Engineer: The target is a response regulator receiver domain-containing protein from Petrotogaceae: MNNKSIFVIEDYDIDYEIIKKEMEENGIINEIKRFKNAEDAIKELEKKEKPSIILLDIMLPEMNGIDFLKAVKKEKLLEGIKVIVLTKKEEDKNRIDSFNLGAVGYMNKPFDINDFINIVRSNGE

The starting nanobody, numbered sequentially along its chain, is: EVQLVESGGGLVQTGGSLRLSCTASGSLSDFYVMGWYRQVPGTQYELVAGILSNGKTVYEDSVKGRFTISRDNAKNTLYLQMNSLKPEDTGMYYCAGGLWLERKESWGQGTQVTVSS

Modelled complex:
Amino acid sequence: MNNKSIFVIEDYDIDYEIIKKEMEENGIINEIKRFKNAEDAIKELEKKEKPSIILLDIMLPEMNGIDFLKAVKKEKLLEGIKVIVLTKKEEDKNRIDSFNLGAVGYMNKPFDINDFINIVRSNGE
Amino acid sequence: EVQLVESGGGLVQTGGSLRLSCTASGSLSDFYVMGWYRQVPGTQYELVAGILSNGKTVYEDSVKGRFTISRDNAKNTLYLQMNSLKPEDTGMYYCAGGLWLERKESWGQGTQVTVSS
Repeated sequence: MNNKSIFVIEDYDIDYEIIKKEMEENGIINEIKRFKNAEDAIKELEKKEKPSIILLDIMLPEMNGIDFLKAVKKEKLLEGIKVIVLTKKEEDKNRIDSFNLGAVGYMNKPFDINDFINIVRSNGE
Repeated sequence: EVQLVESGGGLVQTGGSLRLSCTASGSLSDFYVMGWYRQVPGTQYELVAGILSNGKTVYEDSVKGRFTISRDNAKNTLYLQMNSLKPEDTGMYYCAGGLWLERKESWGQGTQVTVSS
């Protein structure tokens, strides 16, 4: 198991706690770093040690998840990182924009660990 | 604004049972996820049990097999059935939920559970 972290960008505490619990119960031992906003996650991405996976809620305060994806793509911060979007609103534009901006997966809430694992495995090469 | 109101806490002996209720001012279908947190003295909040809109449940390891979360949409009520209670289960229990249409979690005011030895 590599020692890279998983970023979870999620402003709801109960969503985050369920995501954390589901990951732990399904054998994910990576360090999980939670960010309540996109801006703090970008600051962390600018450091040398990068996550392997970002689980991104589009519905964030201030800078939303689409804006996050635009910013990190512009700054080329996603090399080697799998971005999986998780959101409660399904809109065709957000799905299309997410993939055009480099996301490898798009999930609807509530969080489903099996869907997450399948997406990670499909893109683990 | 959806309000959540907990009830059913109290004092119980070790090995006893309690059922916590959480009644919503709106429909439970407005929530994509609901759960129970507790704050045990000297610790942070911890998620005790959660239930997703698709019916999937999650439990803290220390309560698996003893606690059961459930919903009754007709009564707008979330339940936590707590069996085989231990002194370690003592704490303030909060109902919380994430709404489909809003960013912020809704939280109740809490109900005290005290388990005597």

Analyst: Every structure and outcome here reflects how a prediction model sees the interface, and none is a laboratory measurement.

Engineer: What does G98→S in the binder's CDR3 do?

Analyst: G98 only grazes target Y12 and I14. With serine, the modelled interface improves, and the swap is kept. S98 also brushes target D15, so a small side chain may fill spare room.

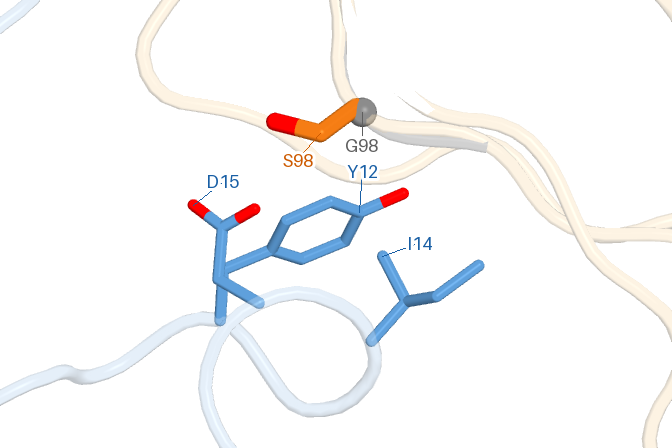
G98→S beside target Y12, I14 and D15, with the old residue gray, the new one orange and the target's residues blue. These views use one predicted model apiece and draw its polar contacts as dashes; a bond that most other predictions lack is treated as absent in the text.

Engineer: And S53→W in CDR2?

Analyst: S53 lightly touches target P110. The swap is computed to be unfavorable. Tryptophan rests against P110, but binder Y32 and W100 lose contacts with target K109, suggesting that its bulk displaces neighbors.

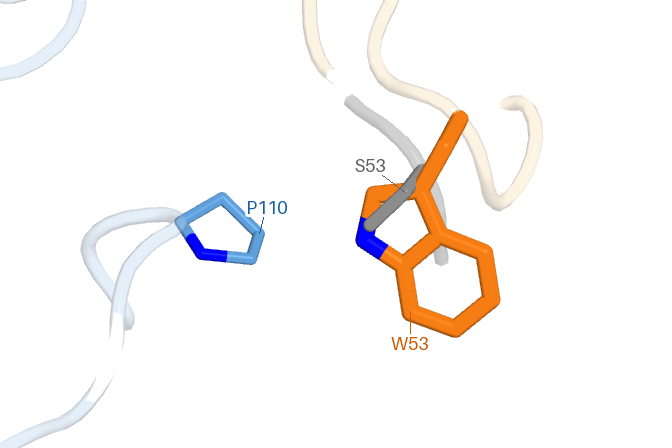
S53→W beside target P110.

Engineer: What about Y59→D/A96→L/G97→K?

Analyst: Y59 skims target K21 and E25, while A96 and G97 skim I14. The modelled interface deteriorates sharply, leaving no reliable pose. Larger residues may crowd the base of CDR3, but no single swap can be blamed.

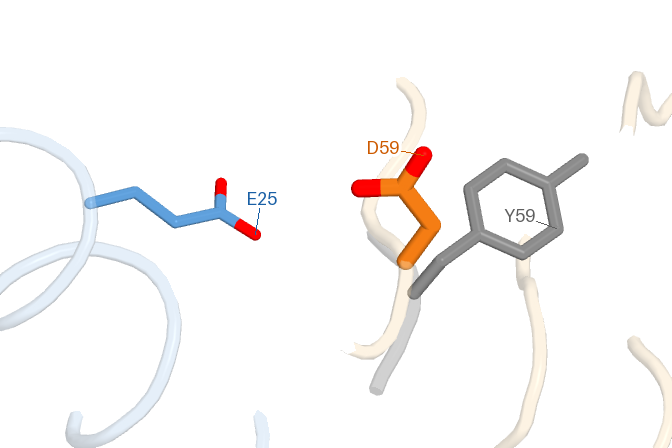
Y59→D with target E25.

Engineer: How does K56→R/S98→A/L99→T fare?

Analyst: K56 forms a salt bridge with target E22, S98 brushes Y12, I14 and D15, and L99's backbone hydrogen-bonds to K88. This variant is expected to enhance affinity and becomes the best design so far. The bridge and backbone bond persist, and A98 now sits against target Y12. A methyl group may suit that aromatic ring, though the three swaps share the credit.

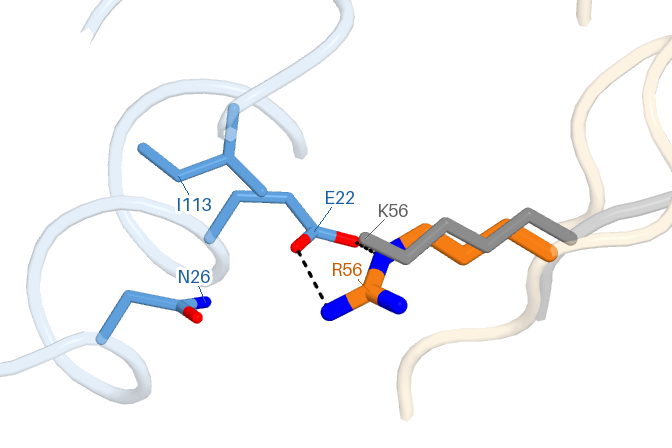
K56→R with target E22, N26 and I113.

Engineer: What happens with R103→N in CDR3?

Analyst: R103 leans on target M59 and bonds to Y12 through its backbone. The modelled interaction gets stronger, so asparagine carries forward. The backbone bond stays, while binder V58 gains contact with target I18, and W100 with target K88. A shorter side chain may let the binder settle closer.

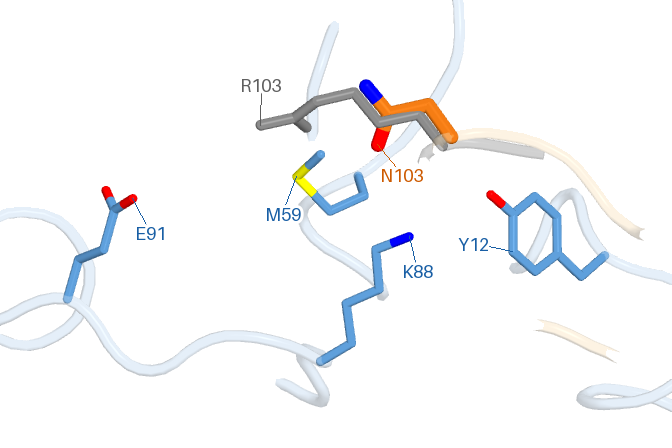
R103→N with target Y12, M59, K88 and E91.

Engineer: And V33→Y/T99→S?

Analyst: V33, in CDR1, lies against target I14, and T99's backbone bonds to K88. The pair is predicted to diminish binding greatly. Y33 reaches further, to target D15, I18, P110 and the F111 backbone, but S99 loses the K88 bond and binder Y32 loses its bond to target K109. The added contacts may come at the expense of more useful ones.

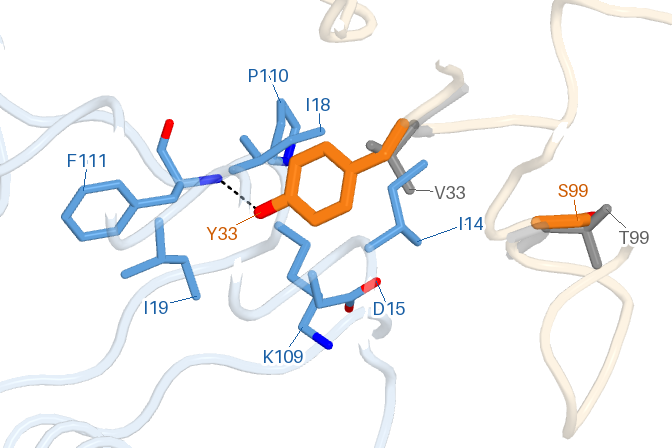
V33→Y/T99→S with target I14, D15, I18, K109, P110 and F111.

Engineer: What does Y32→H do in CDR1?

Analyst: Y32 hydrogen-bonds to target D15 and K109 and also nestles against K88 and P110. The modelled interface deteriorates markedly. Histidine contacts target Y12 and K88 but makes neither bond, probably because it lacks the reach of tyrosine's hydroxyl.

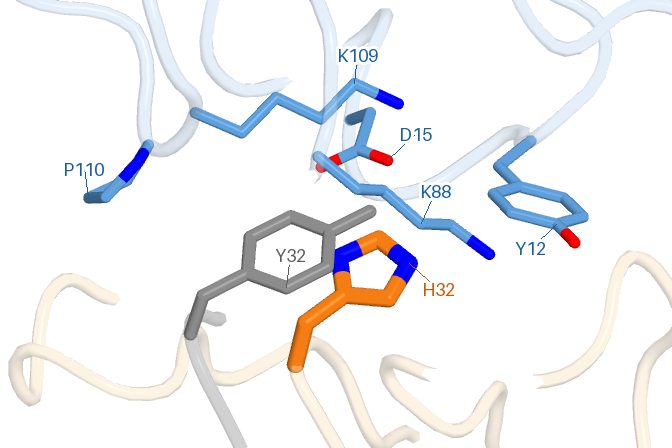
Y32→H with target Y12, D15, K88, K109 and P110.

Engineer: How about R56→H/N103→L?

Analyst: R56 pairs with target E22, and N103's backbone bonds to Y12. The modelled interaction gets weaker. L103 retains the backbone bond, while H56 replaces the salt bridge with a hydrogen bond. Losing the charge may matter, though leucine could contribute too.

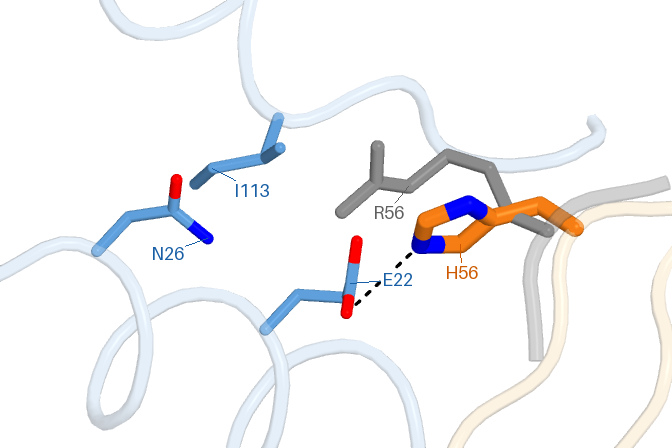
R56→H with target E22, N26 and I113.

Engineer: And L52→V/K104→R?

Analyst: L52, in CDR2, spans target I18 and P110, and K104, in CDR3, makes a backbone bond to Y12. This variant is expected to reduce affinity. R104 keeps that bond, but V52 holds only P110, so valine may be too short to span both hydrophobic residues.

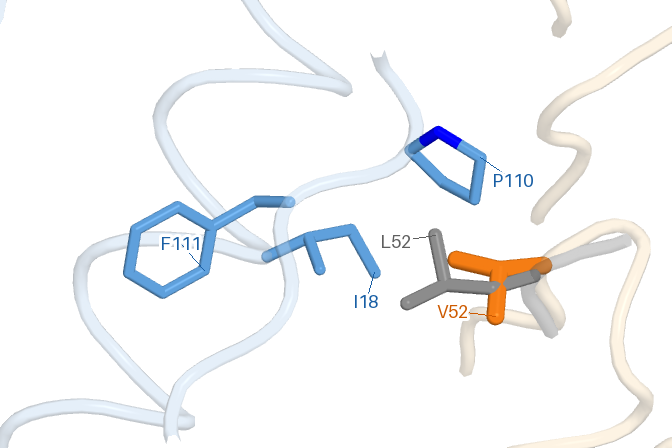
L52→V with target I18, P110 and F111.

Engineer: What comes of L52→V/S53→D/N54→S?

Analyst: Beside L52's contacts with target I18 and P110, S53 grazes P110, and N54 grazes P110 and D112. Predicted binding is essentially unchanged, so the best design so far stands. V52 and D53 both rest on P110, and S54 has no steady contact. Binder R56 gains contacts with target F111 and D112, perhaps offsetting losses at binder Y32 and W100.

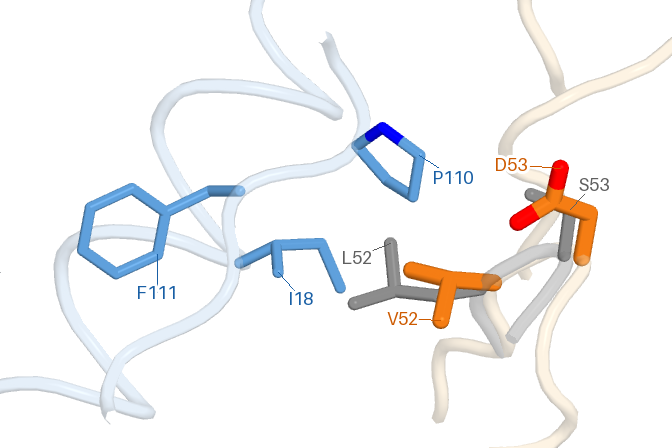
L52→V/S53→D with target I18, P110 and F111.

Engineer: And L52→V/S53→D/K104→R?

Analyst: Again, L52 meets target I18 and P110, S53 skims P110, and K104 bonds to Y12. This combination is computed to be strongly unfavorable. V52 now holds only I18, while D53 and R104 match the old contacts. Binder Y37 loses its bond to target I14, and V58 leaves target K21 and E22, suggesting a broader shift.

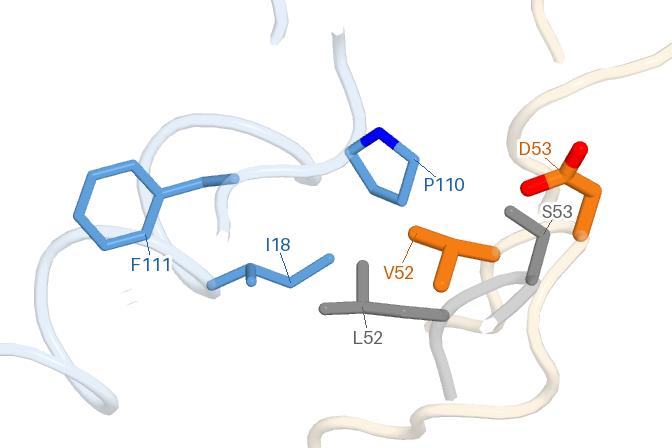
L52→V/S53→D near target I18, P110 and F111.

Engineer: What about S53→D/K104→R?

Analyst: S53 starts with its light touch on target P110, and K104 with its backbone bond to Y12. The modelled interaction gets much weaker. Both new residues merely graze those partners, and binder W100 comes off target P110. The drop evidently doesn't require valine at binder position 52.

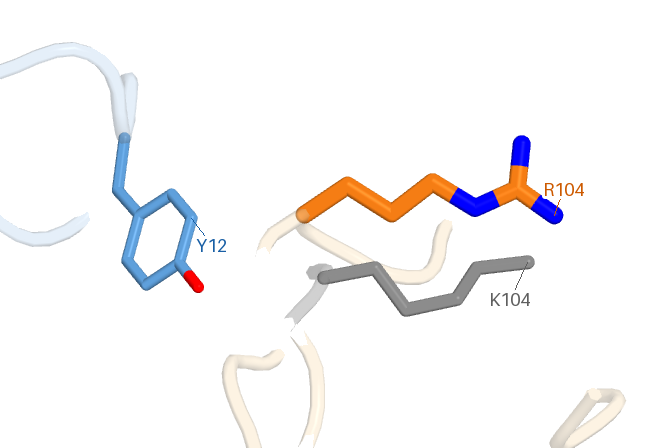
K104→R beside target Y12.

Engineer: And S53→D alone?

Analyst: Serine makes only that faint contact with target P110. Aspartate is predicted to diminish binding greatly. Its own contact is similar, but binder Y32 loses its bond to target K109, and W100 leaves target P110. The charge may unsettle nearby loops, although this depends on context, since it is tolerated alongside L52→V/N54→S.

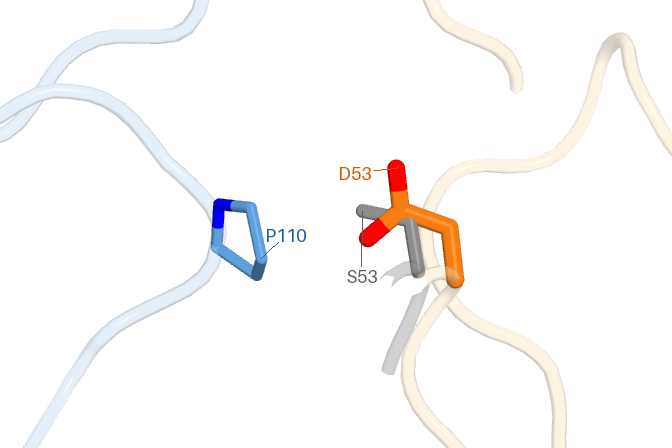
S53→D beside target P110.

Engineer: How does Y32→W/N54→L/N103→Y fare?

Analyst: Y32 bonds to target D15 and K109, N54 brushes P110 and D112, and N103's backbone bonds to Y12. The modelled interface deteriorates severely, and the binder cannot be placed with confidence. Losing Y32's hydroxyl is a plausible cause, but there are no dependable contacts to confirm it.

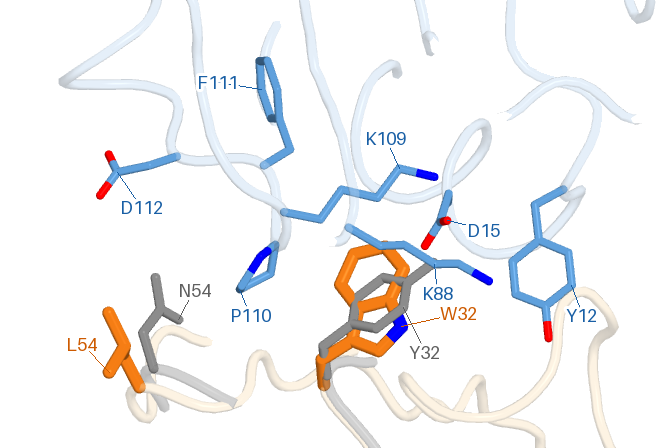
Y32→W/N54→L with target Y12, D15, K88, K109, P110 and D112.

Engineer: What about S53→D/N54→S/N103→P?

Analyst: S53 and N54 sit loosely by target P110, and N103 bonds to Y12. The variant is expected to reduce affinity substantially. P103 keeps the backbone bond, D53 grazes P110, and S54 has no lasting contact. Binder Y32 loses its bond to target K109, as with S53→D alone, so aspartate may contribute.

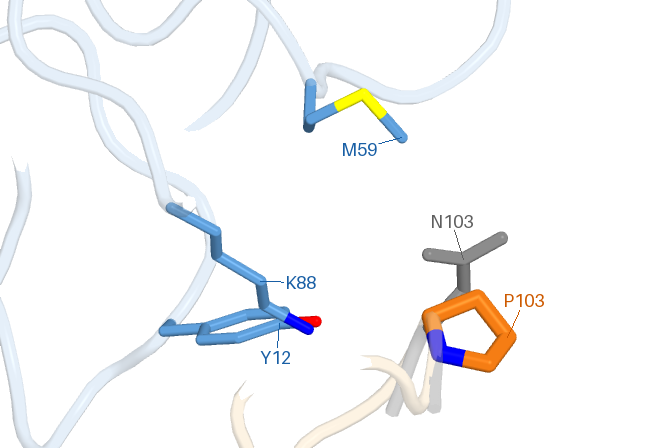
N103→P with target Y12, M59 and K88.

Engineer: And N54→S/L101→T?

Analyst: N54 skims target P110 and D112, and L101, in CDR3, skims K88. The pair is predicted to boost binding and becomes the best design so far. S54 just brushes P110 and T101 has no steady partner, so the contacts don't explain the gain.

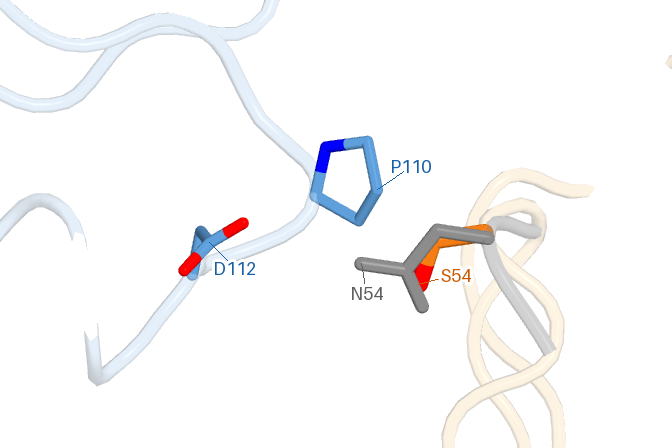
N54→S with target P110 and D112.

Engineer: What does K104→I do?

Analyst: K104 holds target Y12 through its backbone. The swap is computed to be unfavorable. That bond survives and binder V33 and Y37 even add contacts, leaving the cause unclear.

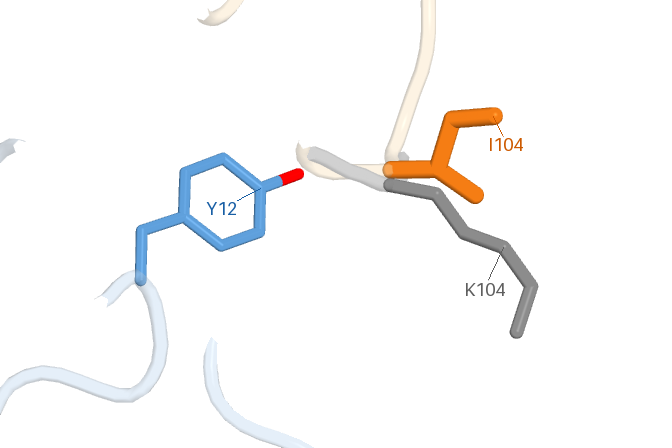
K104→I beside target Y12.

Engineer: And G97→A/K104→D?

Analyst: G97 grazes target I14, and K104 has its bond to Y12. The modelled interaction gets far weaker. Neither new residue keeps a steady contact, and binder E105 loses its bond to the backbone of target D13. Aspartate may be repelled by this acidic stretch of the target, or alanine may crowd the loop's base.

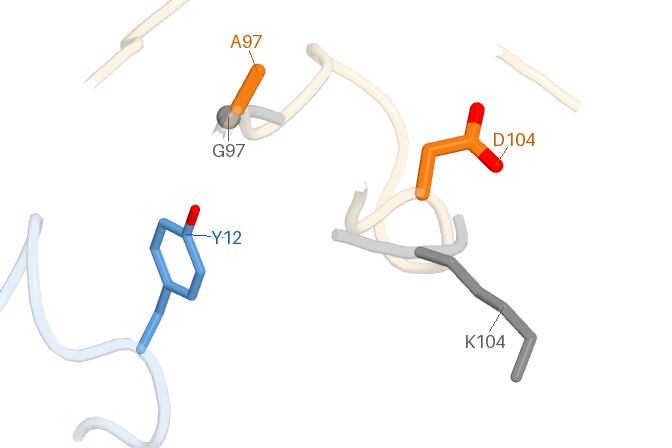
G97→A/K104→D near target Y12, with the old binder overlaid on the new pose.

Engineer: Which design is best overall?

Analyst: The one carrying N54→S/K56→R/G98→A/L99→T/L101→T/R103→N. Its modelled interface improves greatly over the start and is predicted with confidence. Its sequence is: EVQLVESGGGLVQTGGSLRLSCTASGSLSDFYVMGWYRQVPGTQYELVAGILSSGRTVYEDSVKGRFTISRDNAKNTLYLQMNSLKPEDTGMYYCAGATWTENKESWGQGTQVTVSS

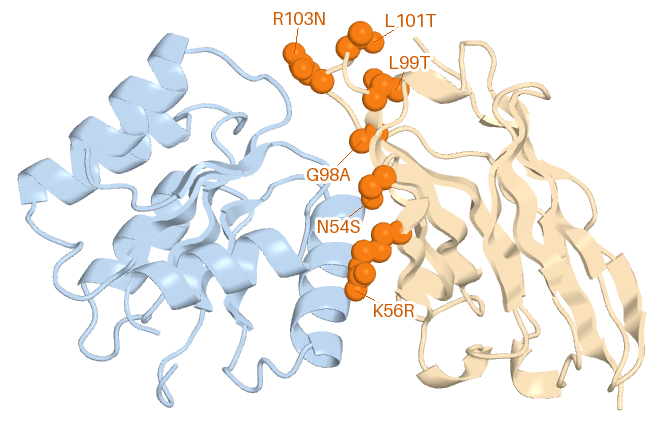
The final complex, with the target pale blue, the binder pale orange and side chains that differ from the start as orange spheres.

Engineer: What does this target want from a binder?

Analyst: The predictions favor tyrosine at binder position 32, bonding to target D15 and K109, with binder W100 lying against target K88, K109 and P110. Hydrophobic binder residues V33, L52 and V58 cover target I14, I18 and P110, and binder Y37 bonds to the I14 backbone. A positive side chain at binder position 56 suits target E22, while framework residues D61 and K64 pair with target K21 and E25.

CDR3 works largely through its backbone, with positions 99 and 102 bonding to target K88, and 103 and 104 to target Y12. Its side chains still matter: the predictions favor a small one at 98, asparagine over arginine at 103 and lysine at 104, with E105 bonding to the backbone of target D13 and I14.

They argue against replacing binder Y32 or K104, and against tryptophan or, in most settings, aspartate at 53. Extra bulk at 33, 96 or 97 also looks worth avoiding, though that evidence comes only from combined swaps.